# Reading a minibinder's interface with NifW, side chain by side chain

Let's begin with an arginine. It sits on a helix of our target, the cyanobacterial nitrogenase-stabilizing/protective protein NifW, and it brings a positive charge to a site that also holds acidic side chains, leucines and phenylalanines. Facing it is a helical minibinder of 78 residues. Every structure and binding outcome here is computed rather than measured.

The target: MSGTLVEFEQLVDAEQYFEFFQLPYDPHFVNVNRLHILRKFSSFMNAINEAAPDLAESEKLDRYKGALQEAYDTFKVSSPGQEKLFKVFNDPVPGVVKLSQIGIS

The starting binder: PSPEEREELRRRRRMLMLLLGYTLLDIRYSEEGLEWLAKNGGIPKLARDVRKQAEGLEELKAEAERVIRRIREVEAMQ

Predicted complex (target, then binder):
Amino acid sequence: MSGTLVEFEQLVDAEQYFEFFQLPYDPHFVNVNRLHILRKFSSFMNAINEAAPDLAESEKLDRYKGALQEAYDTFKVSSPGQEKLFKVFNDPVPGVVKLSQIGIS
Amino acid sequence: PSPEEREELRRRRRMLMLLLGYTLLDIRYSEEGLEWLAKNGGIPKLARDVRKQAEGLEELKAEAERVIRRIREVEAMQ
């Protein structure tokens, strides 16, 4: 685990937490669910600090990384149907010129 | 339009209706997150996330409106 608690404490939003821990994430999913994810993440961090208040910095950050991943996975939604629907939204309707093709978007 | 084109338009309309349902669900989850924060007395470190959640919610509402317009376009061709 690289990084410090001072750096961690300066992070200001969900995306920065994922990037600090080098965890992959879906930007749309985080955008929709960020407060739910952060609520669960905060709860896990509180439990870690109560159970092991004297952890070394690197061990604490490793446990925080696991806590964020678990919080994210708690709210993750299966997306196969949504991806197909997104394609329908963006496909041209037969016989209709896309608005982007005439420069109006 | 040919019978095949009309059937494709019906399928596209059904799929757009489902996409609208998912977009409305995303809106609901976003609103629930903001409601939770209001009930829990403001967590000071969340100021940027609150702003991003509110901005994302407005974009989801605009997306729902765009899906509705797309549904209306498909209906006008049937």
């Amino acid at each position: 685990m690289s990084g410090t608690l001072v750096e961690f404490e300066q992070l200001v939003d969900a995306e920065q937490y994922f990037e600090f821990f080098q965890l992959p994430y879906d930007p749309h999913f985080v955008n929709v669910n960020r407060l739910h994810i952060l609520r669960k993440f905060s709860s896990f961090m509180n439990a870690i600090n109560e159970a092991a208040p004297d952890l070394a910095e690197s061990e604490k950050l490793d446990r925080y990384k696991g806590a964020l991943q678990e919080a994210y996975d708690t709210f993750k939604v299966s997306s196969p149907g949504q991806e197909k629907l997104f394609k329908v939204f963006n496909d041209p309707v037969p016989g209709v010129v896309k608005l982007s093709q005439i420069g109006i978007s | 339009p040919s019978p095949e084109e009309r059937e494709e338009l019906r399928r596209r309309r059904r799929m757009l209706m489902l996409l609208l349902g998912y977009t409305l669900l995303d809106i609901r989850y976003s609103e629930e997150g903001l409601e939770w924060l209001a009930k829990n007395g403001g967590i000071p470190k969340l100021a940027r996330d609150v702003r991003k959640q509110a901005e994302g919610l407005e974009e989801l509402k605009a997306e729902a409106e765009r899906v509705i317009r797309r549904i209306r376009e498909v209906e006008a061709m049937q």

Each step mutates the baseline, our best binder so far, and only a predicted improvement is carried forward.

## Step 1: R12->E and L25->R

On the binder's first helix, R12 hydrogen-bonds to the backbone of target V88, D91 and P92 and rests on V93, while L25 has no steady partner. Carrying both mutations, the binder is predicted to bind far better, and becomes our baseline.

E12 makes no lasting contact, but R25 hydrogen-bonds to target S79 and Q82. A long polar side chain plausibly reaches partners that leucine cannot use, though this step cannot divide the credit.

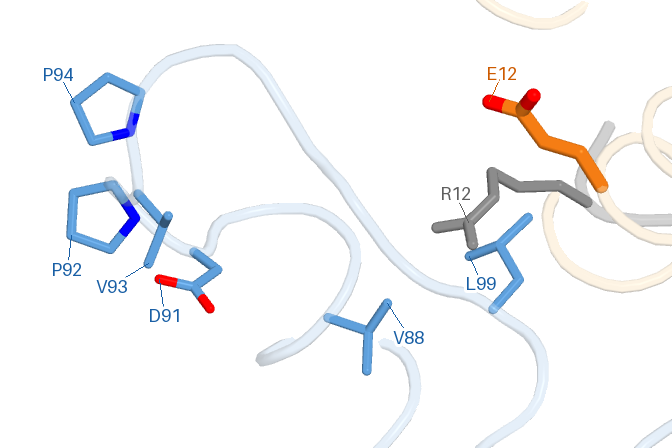
R12->E near target V88, D91, P92 and V93, with the old side chain gray, the new one orange and target residues blue. Here and below, any dashes link polar atoms that lie close in one sampled model; the description keeps to bonds found in a majority of the models.

## Step 2: R66->Y

R66, on the second helix, lies against target F89. With tyrosine here, predicted binding is severely impaired.

Y66 keeps F89 and adds target L99 and I102, but binder M15, L19 and Y22 each lose a contact. The ring may gain its packing at the first helix's expense.

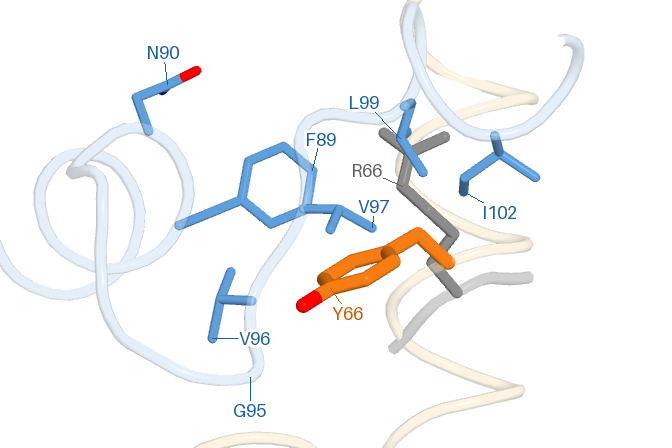
R66->Y beside target F89, L99 and I102.

## Step 3: K52->D and Q53->Y

On the second helix, K52 forms salt bridges with target D13 and E15. Q53 leans on target R34, our arginine, and bonds to the backbone of L35. The computed verdict is a large loss.

The variant has no reliable placement, so we cannot read its contacts. An acid facing acids could be repelled, and a bulky ring might not fit.

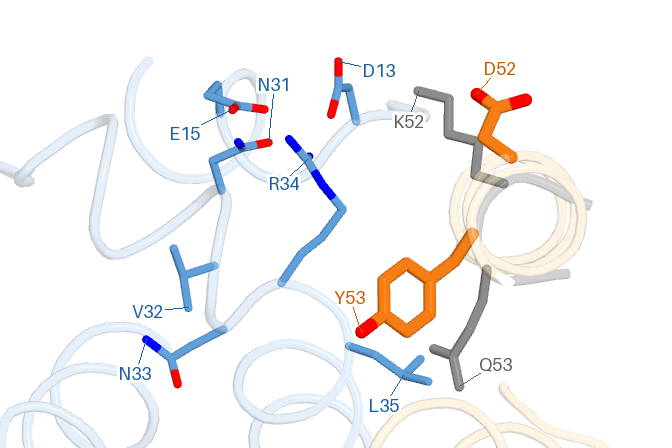
K52->D and Q53->Y with target D13, E15, R34 and L35.

## Step 4: E32->N and R48->K

First-helix E32 grazes target H36, and second-helix R48 lies across target V12 and D13. With these mutations, the modelled interaction is weaker than the baseline's.

N32 remains marginal, while K48 gives up V12 and forms a salt bridge with D13. That trade doesn't clearly explain the loss.

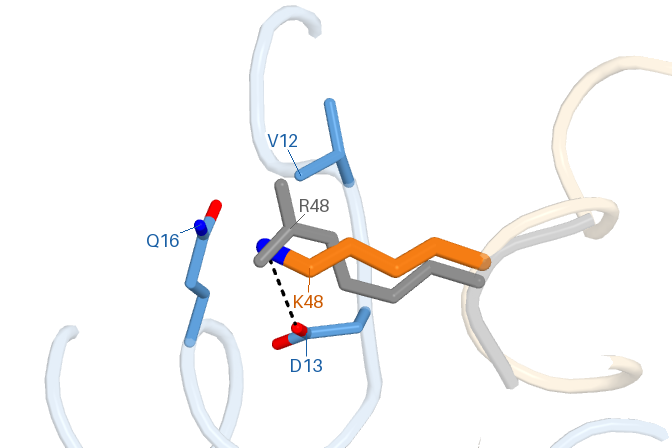
R48->K near target V12, D13 and Q16.

## Step 5: G56->I

G56, in the second helix, scarcely reaches target N31. For isoleucine, the predicted outcome is a gain of affinity, and we carry it forward.

I56 settles against N31, and binder Q53 moves its backbone partners from target L35 to N31 and V32. The side chain probably fills empty space, and replacing glycine may also steady the helix.

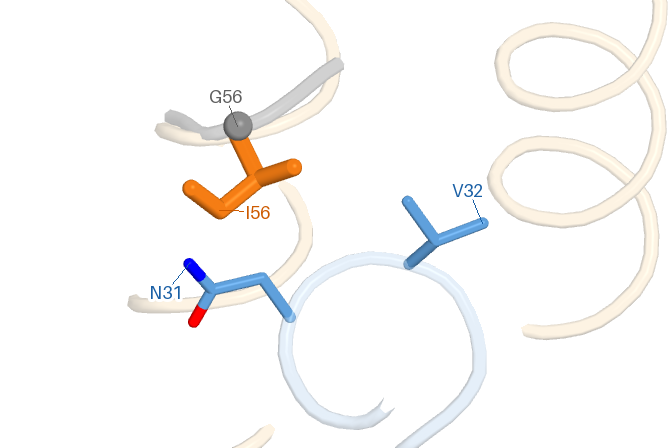
G56->I beside target N31 and V32.

## Step 6: K45->L and E63->V

The binder's loop residue K45 hydrogen-bonds to the backbone of target E9 and L11. Second-helix E63 touches target F86 and F89 and bonds to N90. As I read the prediction, this pair is a loss for binding.

L45 finds no stable partner, and V63 retains only F86. Neither side chain can hydrogen-bond, so either could be responsible.

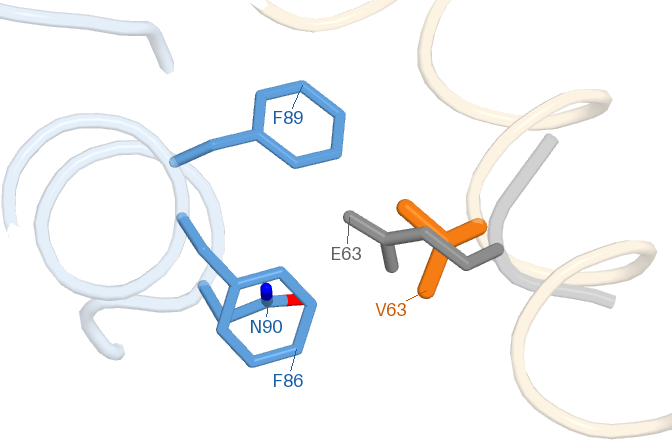
E63->V with target F86, F89 and N90.

## Step 7: Y29->L and W36->Y

On the first helix, Y29 meets target V32 and bonds through its own backbone to target H36. Binder W36 rests against target R39. Carrying both mutations, the binder is expected to bind far worse than the baseline.

L29 keeps those contacts, but Y36 hardly reaches R39, and the binder shifts. Tryptophan's broad face may suit arginine better, although we cannot excuse the leucine.

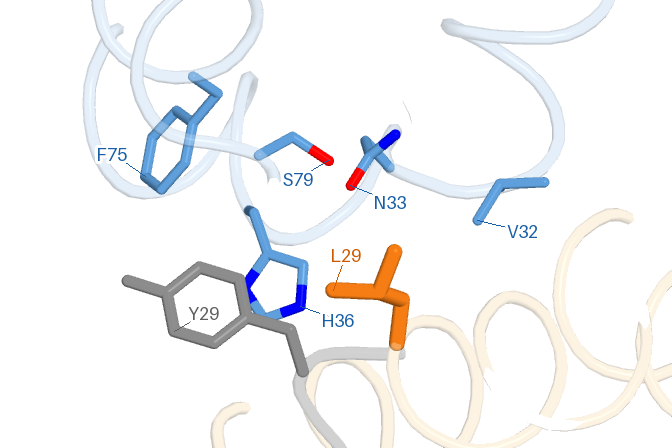
Y29->L near target V32, N33 and H36.

## Step 8: D26->S and D49->Q

First-helix D26 hydrogen-bonds to target H28 and Q82. Second-helix D49 pairs with the charge of target R34 and bonds to the backbone of A14. Under these mutations, computed binding is greatly impaired.

No dependable arrangement emerges. Serine may be too short for its partners, and neutral glutamine cannot form the salt bridge.

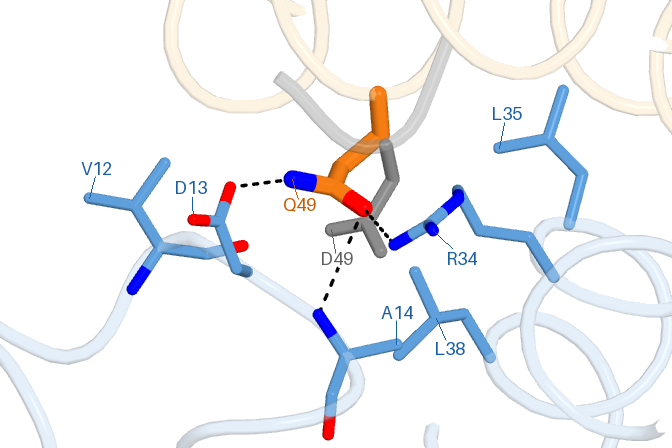
D49->Q with target D13, A14, R34 and L38.

## Step 9: L60->A

L60, on the second helix, only brushes target H28 and V32. We trim it to alanine, and the predicted verdict is a large loss.

A60 has no steady contact, and binder S30 loses its bond to the backbone of target V32. That seems too little to explain the drop, so perhaps leucine supports the binder's own shape.

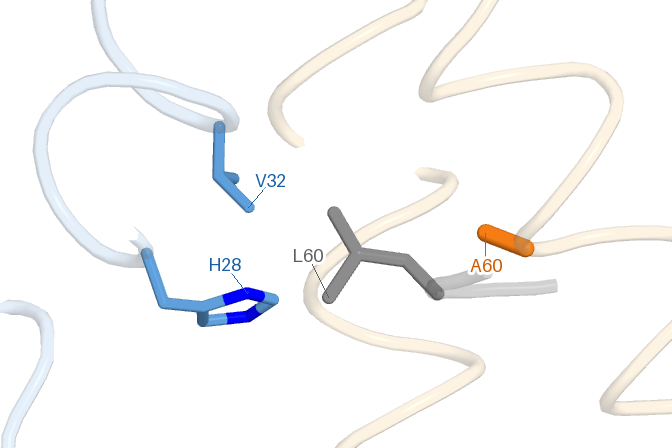
L60->A near target H28 and V32.

## Step 10: R25->L and Y29->L

Back on the first helix, R25 bonds to target S79 and Q82, and Y29 contacts target V32 and H36. With leucine at both positions, the predicted interaction is much weaker than the baseline's.

L25 loses the bonds, L29 keeps its partners, and binder L19 leaves target L85 and F86. This fits a useful role for R25, but Y29->L has now appeared in two large predicted losses.

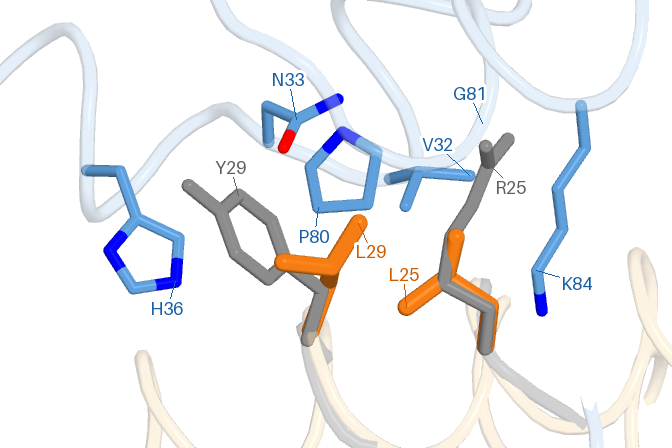
R25->L and Y29->L near target V32, H36, P80 and G81, with the old binder laid onto the new pose.

## Step 11: L34->F

First-helix L34 sits against target L35. For phenylalanine, the prediction is a large loss of affinity.

F34 still touches L35, but binder L19, Y22 and S30 lose contacts along the helix. I suspect the larger, stiffer side chain nudges that helix out of place.

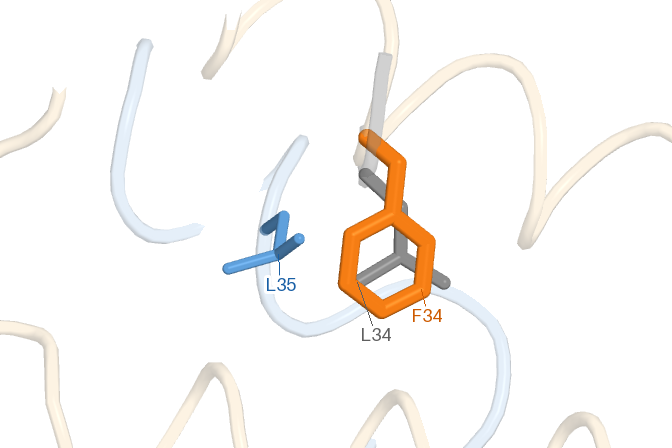
L34->F beside target L35.

## Step 12: E5->L and L46->F

E5, early in the first helix, has no regular target partner, while loop residue L46 meets target L38. The way I see the computed result, this is a loss for binding.

L5 stays unengaged and F46 keeps L38, while binder K45 exchanges target L11 for Y17. The ring may disturb the loop, though its effect isn't isolated.

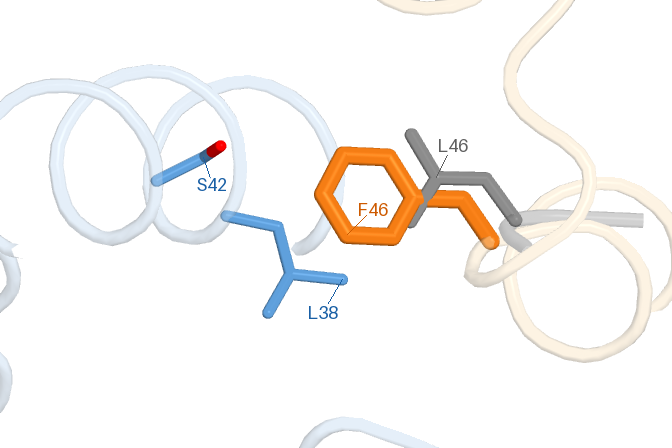
L46->F with target L38 and S42.

## Step 13: L16->R and L60->E

First-helix L16 rests on target F89, and second-helix L60 skims target H28 and V32. Carrying these charges, the binder is predicted to bind far worse.

Its position on the target is uncertain. Putting charge where leucine sat could disrupt the interface, the binder's fold, or both.

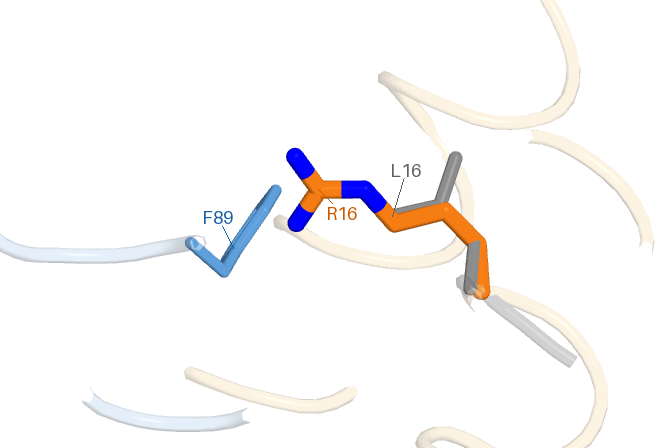
L16->R beside target F89, with the variant laid onto the earlier design's pose.

## Step 14: E32->H and I56->V

Binder E32 lightly touches target H36, and binder I56 presses against target N31. With this pair, modelled binding is sharply impaired.

H32 now rests on H36 and V56 retains N31, but binder L19 loses target F86, and binder Y22 loses target S79 and P80. The local contacts don't explain the drop; the binder may sit slightly differently.

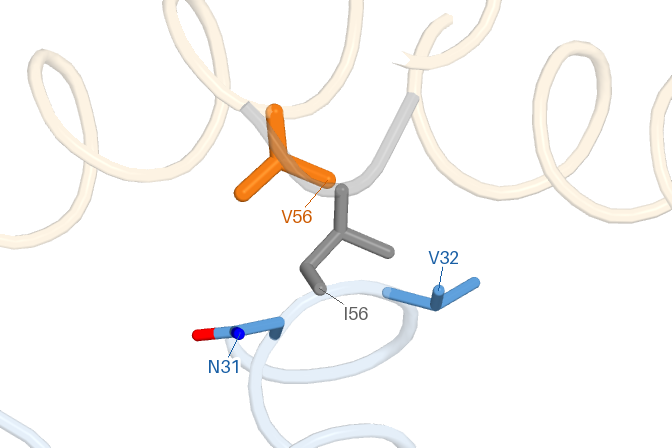
I56->V near target N31 and V32.

## Step 15: Y29->I and E63->M

Binder Y29 contacts target V32 and H36, while binder E63 meets target F86, F89 and N90. The computed verdict is a gain, and both mutations join the baseline.

I29 keeps its partners and adds target N33. M63 lies against F86, F89 and N90, and binder R66 takes over the hydrogen bond to N90. Methionine plausibly suits those rings, being less polar than glutamate and longer than valine, but either mutation could supply the gain.

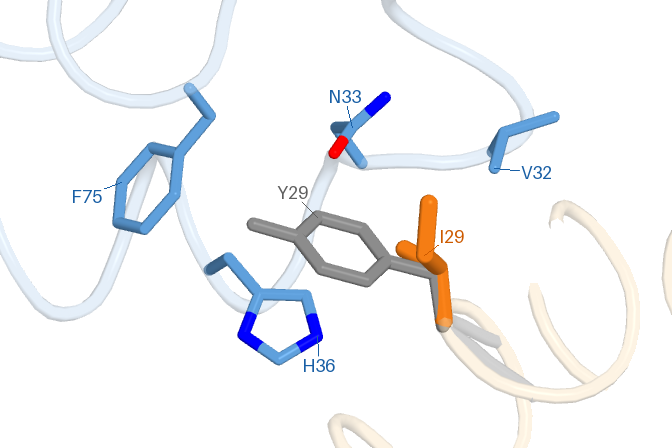
Y29->I with target V32, N33 and H36.

## Step 16: R48->K

In this baseline, binder R48 touches target V12 and forms a salt bridge with D13. With lysine, the predicted interaction roughly matches the baseline's, so we keep arginine.

K48 makes the same contacts, suggesting that either positive side chain serves. That casts suspicion on E32->N in step 4, although the baseline has since changed.

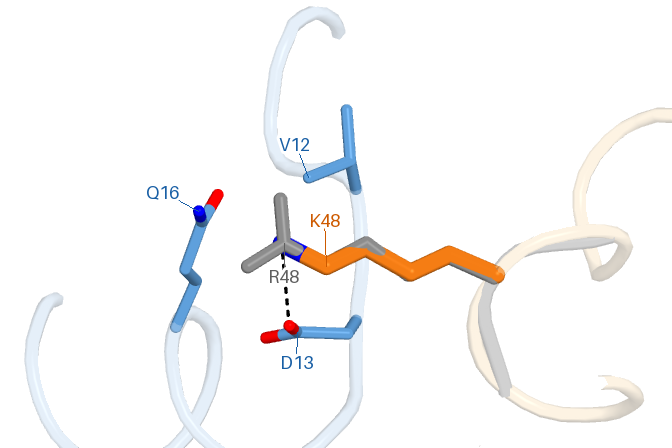
R48->K beside target V12, D13 and Q16.

## Step 17: L19->S and D49->P

First-helix L19 nestles against target L85 and F89, and binder D49 engages target R34 and the backbone of A14. Here the predicted outcome is a loss of affinity.

S19 keeps only F89. P49 retains its packing but loses the salt bridge and hydrogen bond. Reduced nonpolar contact, lost charge pairing or proline's strain on a helix could each contribute.

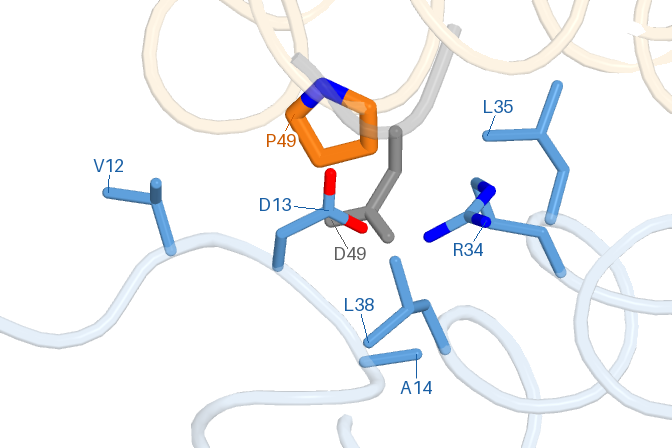
D49->P with target D13, A14, R34 and L38.

## R12->E, L25->R, Y29->I, G56->I and E63->M together

The best of our series is the step 15 variant, predicted to bind far better than the start, with a confidently modelled interface.

Its sequence: PSPEEREELRRERRMLMLLLGYTLRDIRISEEGLEWLAKNGGIPKLARDVRKQAEILEELKAMAERVIRRIREVEAMQ

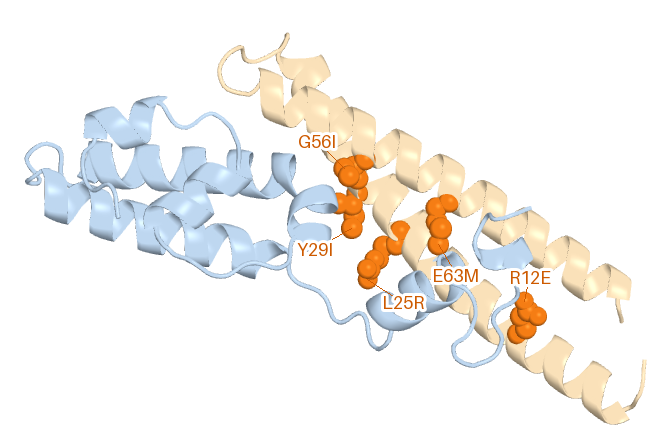
The whole final complex, with the target pale blue, the binder pale orange and side chains that differ from the start as orange spheres.

So what does NifW want? Around target L85, F86 and F89, the predictions favor nonpolar binder side chains: M15, L16, L18, L19, M63 and V67. Beside them, binder Y22, R25 and D26 supply hydrogen bonds across target H28, S79, P80 and Q82.

Along the target stretch from N31 to R39, the favored binder offers aliphatic I29, L34, L46 and I56, polar Q53 and the broad ring of W36. It also matches charges, with binder D49 facing target R34, binder K52 facing target D13 and E15, and arginine or lysine at binder position 48.

The predictions argue most directly against tyrosine at binder position 66, phenylalanine at 34 and alanine at 60. More tentatively, since those mutations come in pairs, they favor keeping the charge pairs and hydrogen bonds, and avoiding charged or polar replacements for the interface leucines.